# Shaping a minibinder against a DUF1841 family protein

The binder covers a largely nonpolar stretch of helices, bordered by loops and acidic side chains, on a DUF1841 family protein from Pseudomonadota. The binder has 63 residues and meets this surface mainly through its first and third helices. All structures here are computed, so every effect on binding is a prediction rather than a measurement.

Target sequence: MNKYNPLKATEPEEWLACDESERMALINRFHLDSCADVPEGAENMHATVHLIVENQLAEGFESVSAAISKLVFQGMDRHEAIHAVGAVLSEEMFELYRGSNAQWDQNKYDKRLDKLSAMRWRKGKW

Starting binder: MTRRDKRLFYRALLLAAGYSKEETDEIVDEVFSSTPEDNDDVIDARLRIAGKRFEKLKERAFQ

Predicted structure:
Amino acid sequence: MNKYNPLKATEPEEWLACDESERMALINRFHLDSCADVPEGAENMHATVHLIVENQLAEGFESVSAAISKLVFQGMDRHEAIHAVGAVLSEEMFELYRGSNAQWDQNKYDKRLDKLSAMRWRKGKW
Amino acid sequence: MTRRDKRLFYRALLLAAGYSKEETDEIVDEVFSSTPEDNDDVIDARLRIAGKRFEKLKERAFQ
Repeated sequence: MNKYNPLKATEPEEWLACDESERMALINRFHLDSCADVPEGAENMHATVHLIVENQLAEGFESVSAAISKLVFQGMDRHEAIHAVGAVLSEEMFELYRGSNAQWDQNKYDKRLDKLSAMRWRKGKW
Repeated sequence: MTRRDKRLFYRALLLAAGYSKEETDEIVDEVFSSTPEDNDDVIDARLRIAGKRFEKLKERAFQ
């Protein structure tokens, strides 16, 4: 793989064949080339979230692939769908880090992804 | 969520909290090298405790 484009589905085998540092480099290059509007100081976290969501897709996490497919069917492009899933992921991980959750709750994450919709995302009710 | 992806996110959190790359890598490597691979719940607890410990130490060092 020589270029990452979040608008197009990755081939799982091709993505997983890249090592983690190369995947991150591909994502960072995409953000540079597209002049991504990421808040100053958040570039690494933003790219890391892209990396984790794409890893979950390539590894066959059904809740993630179902959420992406649903959002795209409802009129979102794949890049924004990744952002929506990433927002849920980030919020659940922040809760773990801050001690609000004792451990990662996969069922809660999956349920929040199931509730995602283009309408909820647009209205900020995700 | 895989152990690898938890490591990636936690590392990003420490960097965003202002730890240097060297400090971050030491914290993350310490937690992962001392934790058996087959207990995700213990991993989560250790990552959270390590993060709080270093956050307090960093705050006191610069106050």

Each step mutates the current lead, meaning the best binder so far.

## Step 1

What happens with tyrosine in place of Leu13 and aspartate in place of Ala16?

Prediction: The design is more likely to bind and becomes the current lead. Tyr13 keeps leucine's contacts with target Met45, Phe94 and Tyr97. Further along helix 1, where alanine had no lasting partner, Asp16 hydrogen-bonds to target Asn44 and the backbone of Asn44 and Met45. Those bonds may outweigh repulsion from nearby target Glu43, though neither mutation is tested alone.

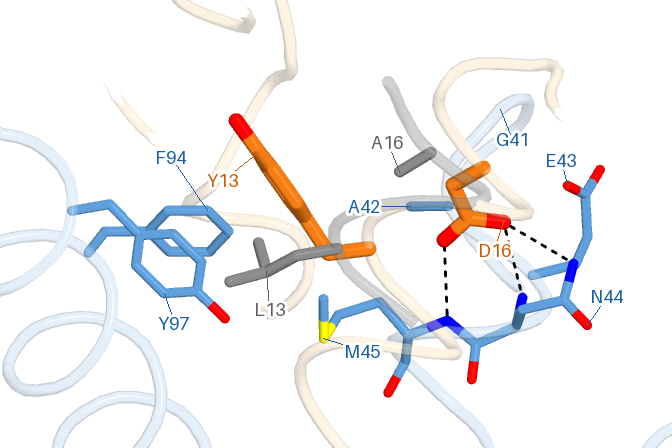
Tyr13 and Asp16 (orange) replace the old side chains (gray) near target Asn44, Met45, Phe94 and Tyr97 (blue). Here and below, any dashes link polar atoms that lie close in one sampled model; the text counts only contacts that most of the models share.

## Step 2

What about asparagine in place of Asp5 and leucine in place of Tyr10?

Prediction: Binding is about as likely as before, so the lead stays. Asn5 still rests on target Ile52 and removes a negative charge near target Glu59, without evident benefit. Leu10, like tyrosine, only grazes target Tyr97.

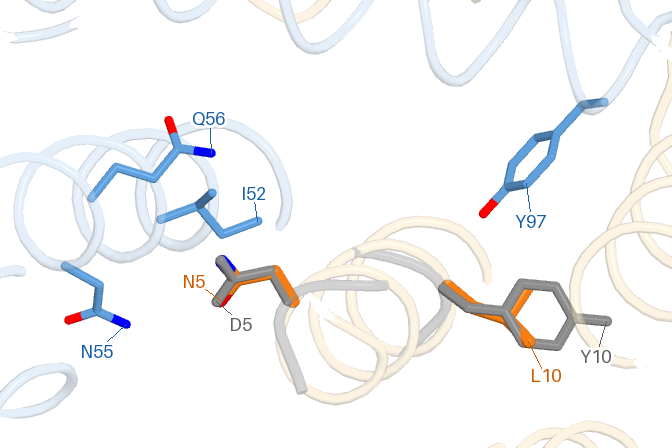
The mutations to Asn5 and Leu10, with target Ile52, Asn55 and Tyr97.

## Step 3

How does the binder fare with leucine in place of Asp5, tyrosine in place of Lys52, and methionine in place of both Phe9 and Glu59?

Prediction: Its chances are essentially unchanged, and the lead stands. The binder shifts, with Leu5 still on target Ile52. Met9 keeps target Met93, Phe94 and Tyr97 but loses the ring's other partners. Neither Tyr52 nor Met59 engages the target. The contacts do not explain why the losses are tolerated.

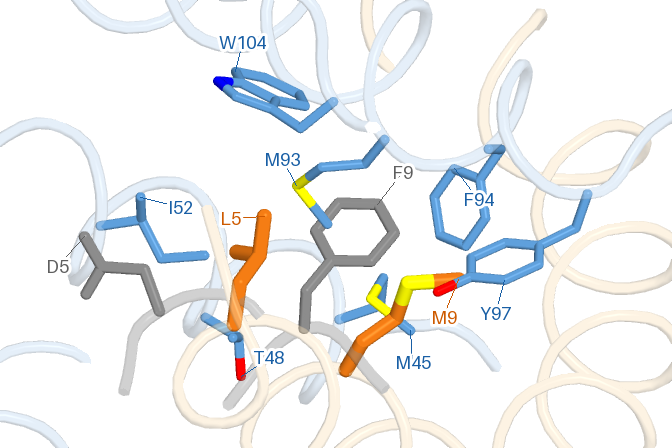
The mutations to Met9 and Leu5, with target Ile52, Met93, Phe94 and Tyr97.

## Step 4

What follows from valine in place of Ala12, tyrosine in place of Leu47, and histidine in place of both Gly51 and Phe62?

Prediction: The model finds binding less likely, and the mutations are dropped. Val12 and Tyr47 keep their predecessors' partners, His51 adds a hydrogen bond to target Tyr97, and position 62 stays unengaged. Binder Phe9, however, loses target Leu89 and Tyr97. The added bulk may disturb how helix 1 sits.

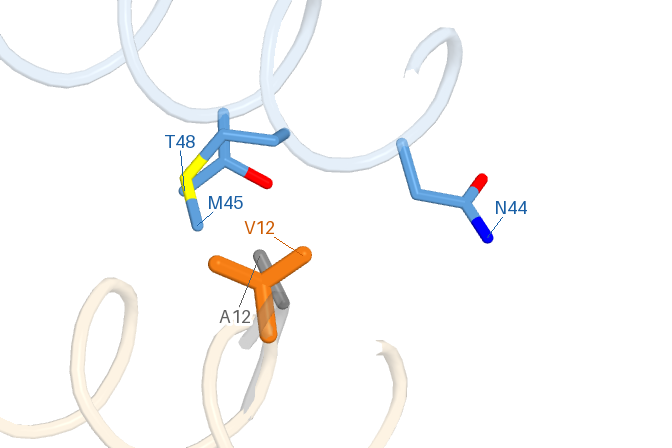
The mutation to Val12, with target Asn44, Met45 and Thr48.

## Step 5

What if asparagine in place of Asp5 and leucine in place of Tyr10 come with glutamate in place of Asp41 and alanine in place of Gly51?

Prediction: Binding is more likely, and all four mutations enter the current lead. Asn5 hydrogen-bonds to target Asn55, and the Leu10 backbone to target Tyr97, although binder Arg4 loses its salt bridge to target Glu59. In helix 3, Glu41 and Ala51 turn glancing contacts into packing against target Gln103 and Tyr97, respectively, plausibly through longer reach. Comparison with step 2 suggests that this pair makes the difference, at least alongside the other two.

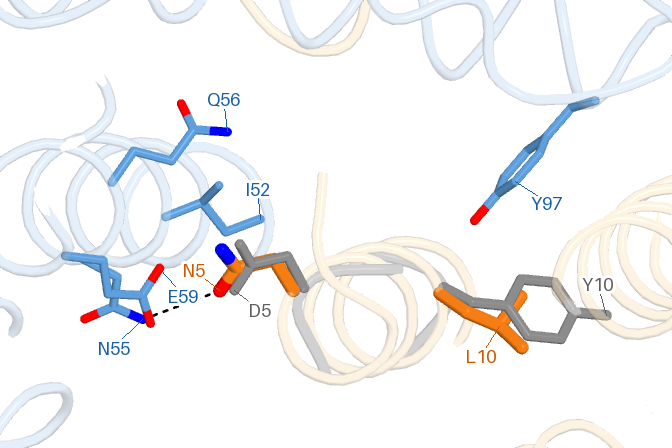
The mutations to Asn5 and Leu10, with target Ile52, Asn55, Glu59 and Tyr97.

## Step 6

What comes of leucine in place of Tyr13, aspartate in place of Glu37, methionine in place of Leu47 and glutamine in place of Phe62?

Prediction: This variant is far less likely to bind. In the current lead, Phe62 in the binder's tail lies against target His46, Val49, His83, Gly86 and Ala87. Polar glutamine leaves that patch, a plausible cause. Leu13 and Met47 retain the earlier contacts, and position 37 has none either way.

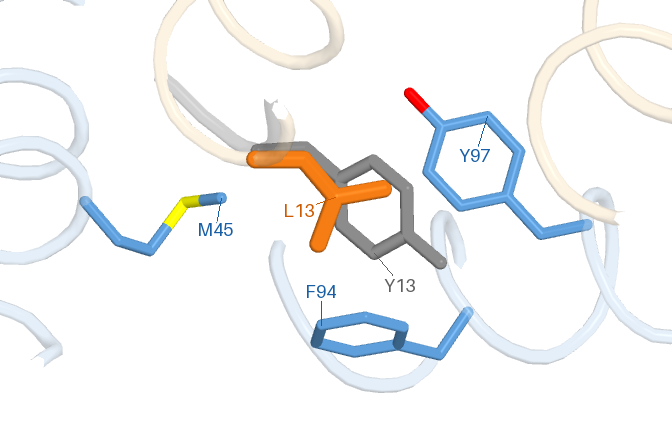
The mutation to Leu13, with target Met45, Phe94 and Tyr97.

## Step 7

How about phenylalanine in place of Lys6 and tryptophan in place of Leu10?

Prediction: Binding becomes much less likely. Phe6 adds target Leu96 to lysine's partners, while Trp10 trades a backbone hydrogen bond to target Tyr97 for packing. In helix 3, binder Asp44 loses target Leu96, and binder Arg48 its bond to target Ala102. The large rings may crowd that helix.

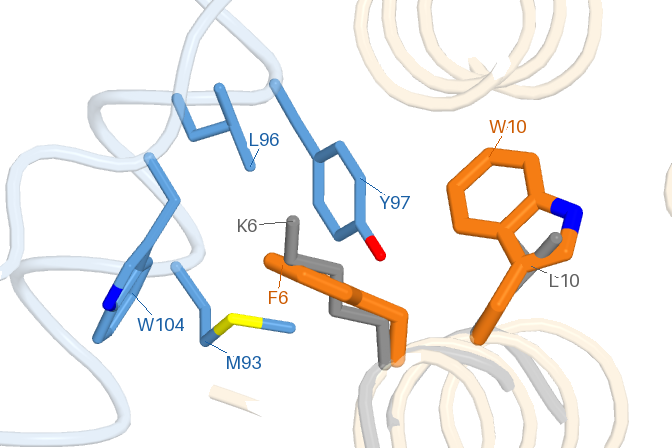
The mutations to Phe6 and Trp10, with target Met93, Leu96, Tyr97 and Trp104.

## Step 8

What is the effect of glutamate in place of Lys6 and alanine in place of Glu41?

Prediction: The design is less likely to bind. Glu6 touches target Met93 and Leu96 but loses Trp104, whose electron-rich ring may suit lysine better than an acid. Short Ala41 no longer reaches target Gln103.

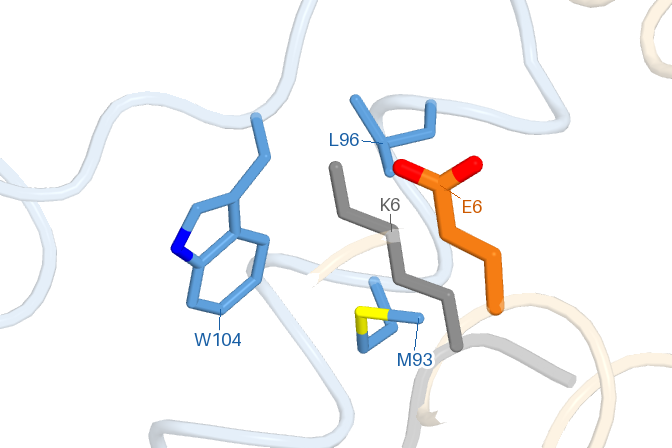
The mutation to Glu6, with target Met93, Leu96 and Trp104.

## Step 9

What happens with methionine in place of Phe9 and phenylalanine in place of Asp16?

Prediction: By the model, binding is far less likely. Met9 gives up target Leu89, Phe94 and Tyr97. Phe16 touches only target Ala42, and its ring cannot supply aspartate's hydrogen bonds. Since Met9 is tolerated among the mutations of step 3, suspicion falls more on position 16, though the lead differs.

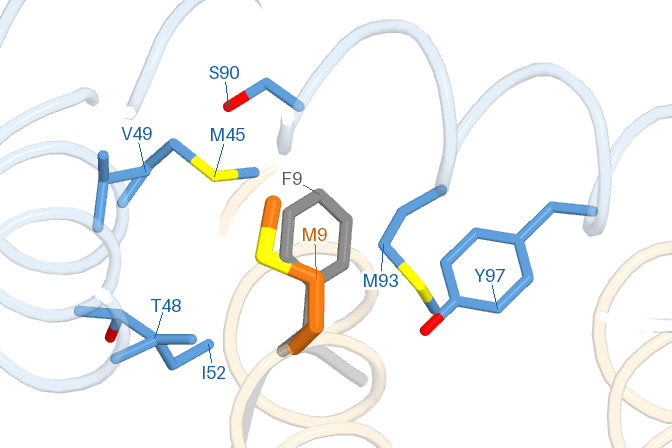
The mutation to Met9, with target Met45, Ile52, Ser90 and Met93.

## Step 10

What about tyrosine in place of Met1, aspartate in place of Glu41, serine in place of Asp44 and alanine in place of Arg48?

Prediction: The likelihood of binding falls sharply. Met1 nestles among target Ile52, Leu89, Met93 and Trp104, whereas Tyr1 lies on target Phe61 in a shifted pose. The shorter helix 3 side chains lose most of their packing around target residues 96 to 104. Either loss could contribute.

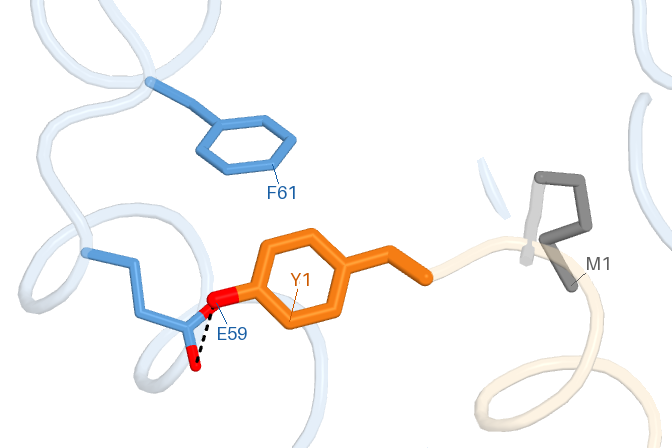
The mutation to Tyr1, with target Glu59 and Phe61 and the old binder overlaid on the new pose.

## Step 11

How does the binder respond to lysine in place of Leu10 and glutamine in place of Glu41?

Prediction: It is far less likely to bind. Lys10 keeps the backbone bond to target Tyr97 and adds packing, while Gln41 only brushes target Gln103. Binder Lys6 and Phe9 lose target Met93 and Leu89, respectively. These modest changes do not readily explain so large a drop.

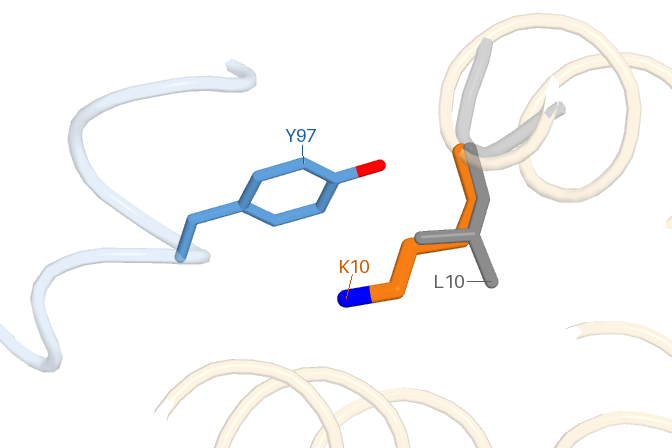
The mutation to Lys10, with target Tyr97.

## Step 12

What follows from serine in place of Met1 and leucine in place of Phe62?

Prediction: Binding is less likely. Both positions let go of the target, and the binder moves. Serine is probably too small and polar to stand in for methionine, and leucine may lack the broad face that the tail's patch needs.

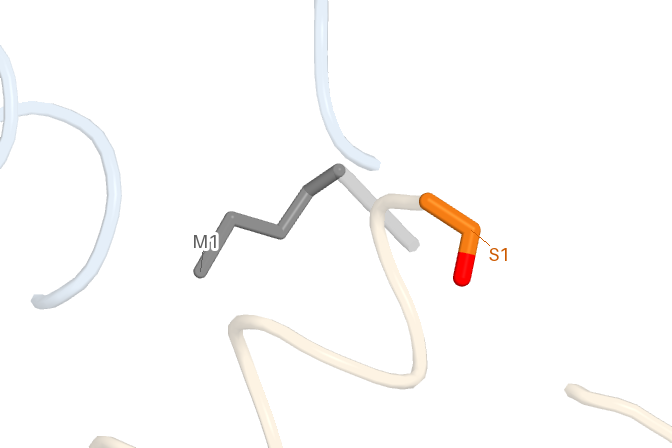
The mutation to Ser1, with the old binder overlaid on the new pose and no target residue near enough to draw.

## Step 13

What comes of glutamine in place of Met1, arginine in place of both Lys6 and Tyr13, and serine in place of Asp44?

Prediction: The model rates this design less likely to bind. The pose changes, and Gln1 finds no stable partner despite its methionine-like length, suggesting that nonpolar character matters there. Arg6 loses target Trp104, Arg13 loses target Phe94, and Ser44 bonds to the target backbone at Ala102 instead of Trp104.

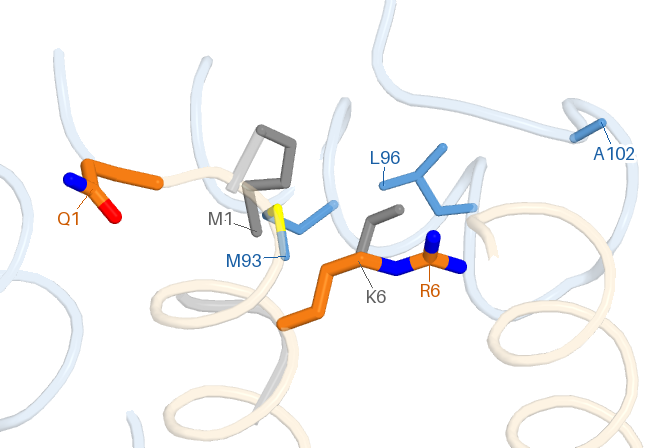
The mutations to Gln1 and Arg6, with target Met93, Leu96 and Ala102 and the old binder overlaid on the new pose.

## Step 14

How about leucine in place of Phe9 and methionine in place of Tyr13?

Prediction: Together they make binding less likely. Leu9 retains only target Met45, Ile52 and Met93, and Met13 only target Tyr97. Neither reaches target Phe94, so the aromatic rings seem to cover this surface better.

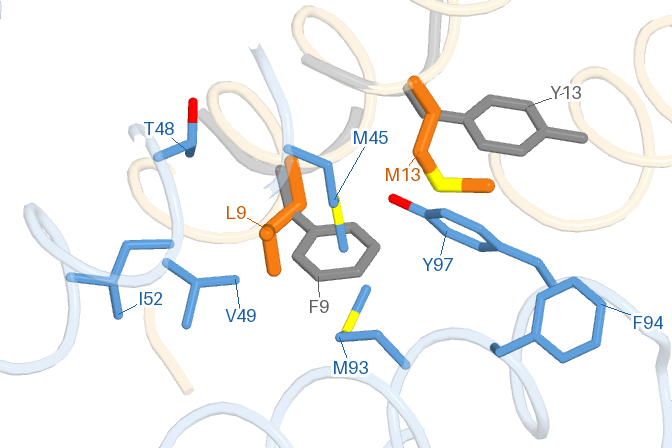
The mutations to Leu9 and Met13, with target Met45, Ile52, Met93, Phe94 and Tyr97.

## Step 15

What if leucine in place of Phe9 comes with serine in place of Asp16?

Prediction: This pair leaves binding far less likely. The binder repositions, with Leu9 touching just target Met45, Met93 and Tyr97. Ser16 loses the hydrogen bonds to target Asn44 and Met45. As in step 9, a large drop accompanies aspartate's removal, though position 9 changes both times.

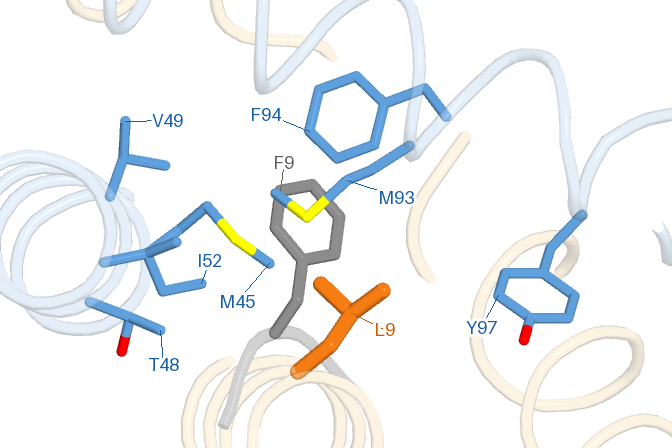
The mutation to Leu9, with target Met45, Ile52, Met93 and Tyr97.

## Step 16

What happens with glutamine in place of Asn5, tryptophan in place of Tyr13, isoleucine in place of Leu15 and threonine in place of Gln63?

Prediction: The result is much less likely to bind. Gln5 loses the hydrogen bond to target Asn55, and binder Leu8 slips off target Ile52. Trp13 adds target Met45, Ile15 stays on target Asn44, and position 63 remains free. The larger residues at 5 and 13 may unsettle helix 1, but no single cause is isolated.

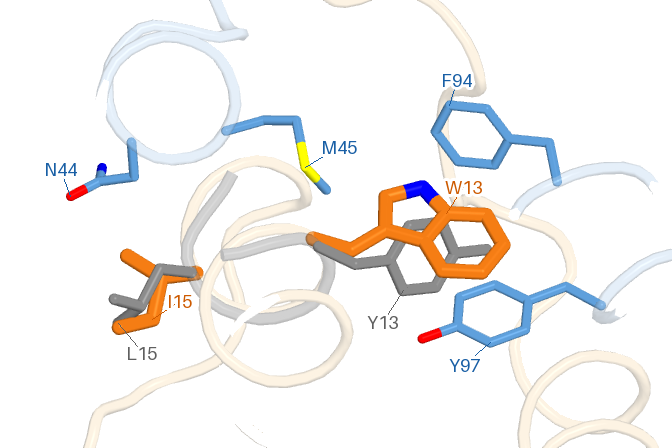
The mutations to Trp13 and Ile15, with target Asn44, Met45, Phe94 and Tyr97.

## What the target wants from a binder

The best design is the lead from step 5, carrying Asn5, Leu10, Tyr13, Asp16, Glu41 and Ala51. By the model, it is far more likely to bind than the start.

Final binder: MTRRNKRLFLRAYLLDAGYSKEETDEIVDEVFSSTPEDNDEVIDARLRIAAKRFEKLKERAFQ

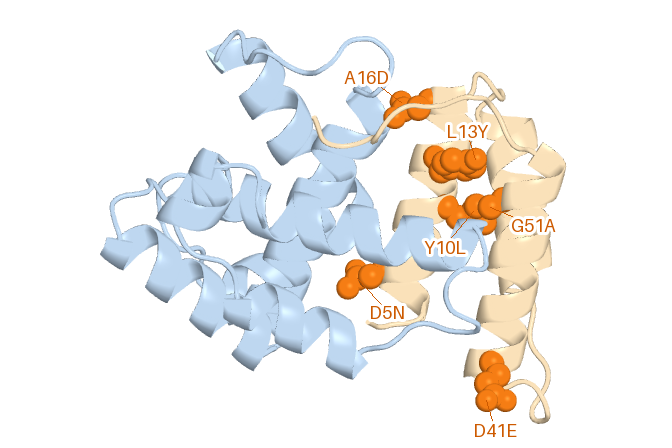
The final complex, with the target pale blue, the binder pale orange and side chains that differ from the start as orange spheres.

The predictions favor a nonpolar center on the binder: methionine at 1, phenylalanine at 9 and tyrosine at 13, together covering target Met45, Ile52, Met93, Phe94 and Tyr97. Phenylalanine at 62 covers an adjoining patch.

Around that center, they favor well-placed hydrogen bonds: binder Asp16 to target Asn44 and Met45, binder Asn5 to target Asn55, and binder Asp44 and Arg48 to the target's loop backbone. Binder Lys6 and Glu41 supply long side chains that reach target Trp104 and Gln103, while positions 12 and 51 stay small.

The computed results argue against polar replacements at 1 or 62, giving up Asp16, shortening the contacting side chains of helix 3, and pairing large rings at 6 and 10. Because every step combines mutations, each preference for a single position remains an inference.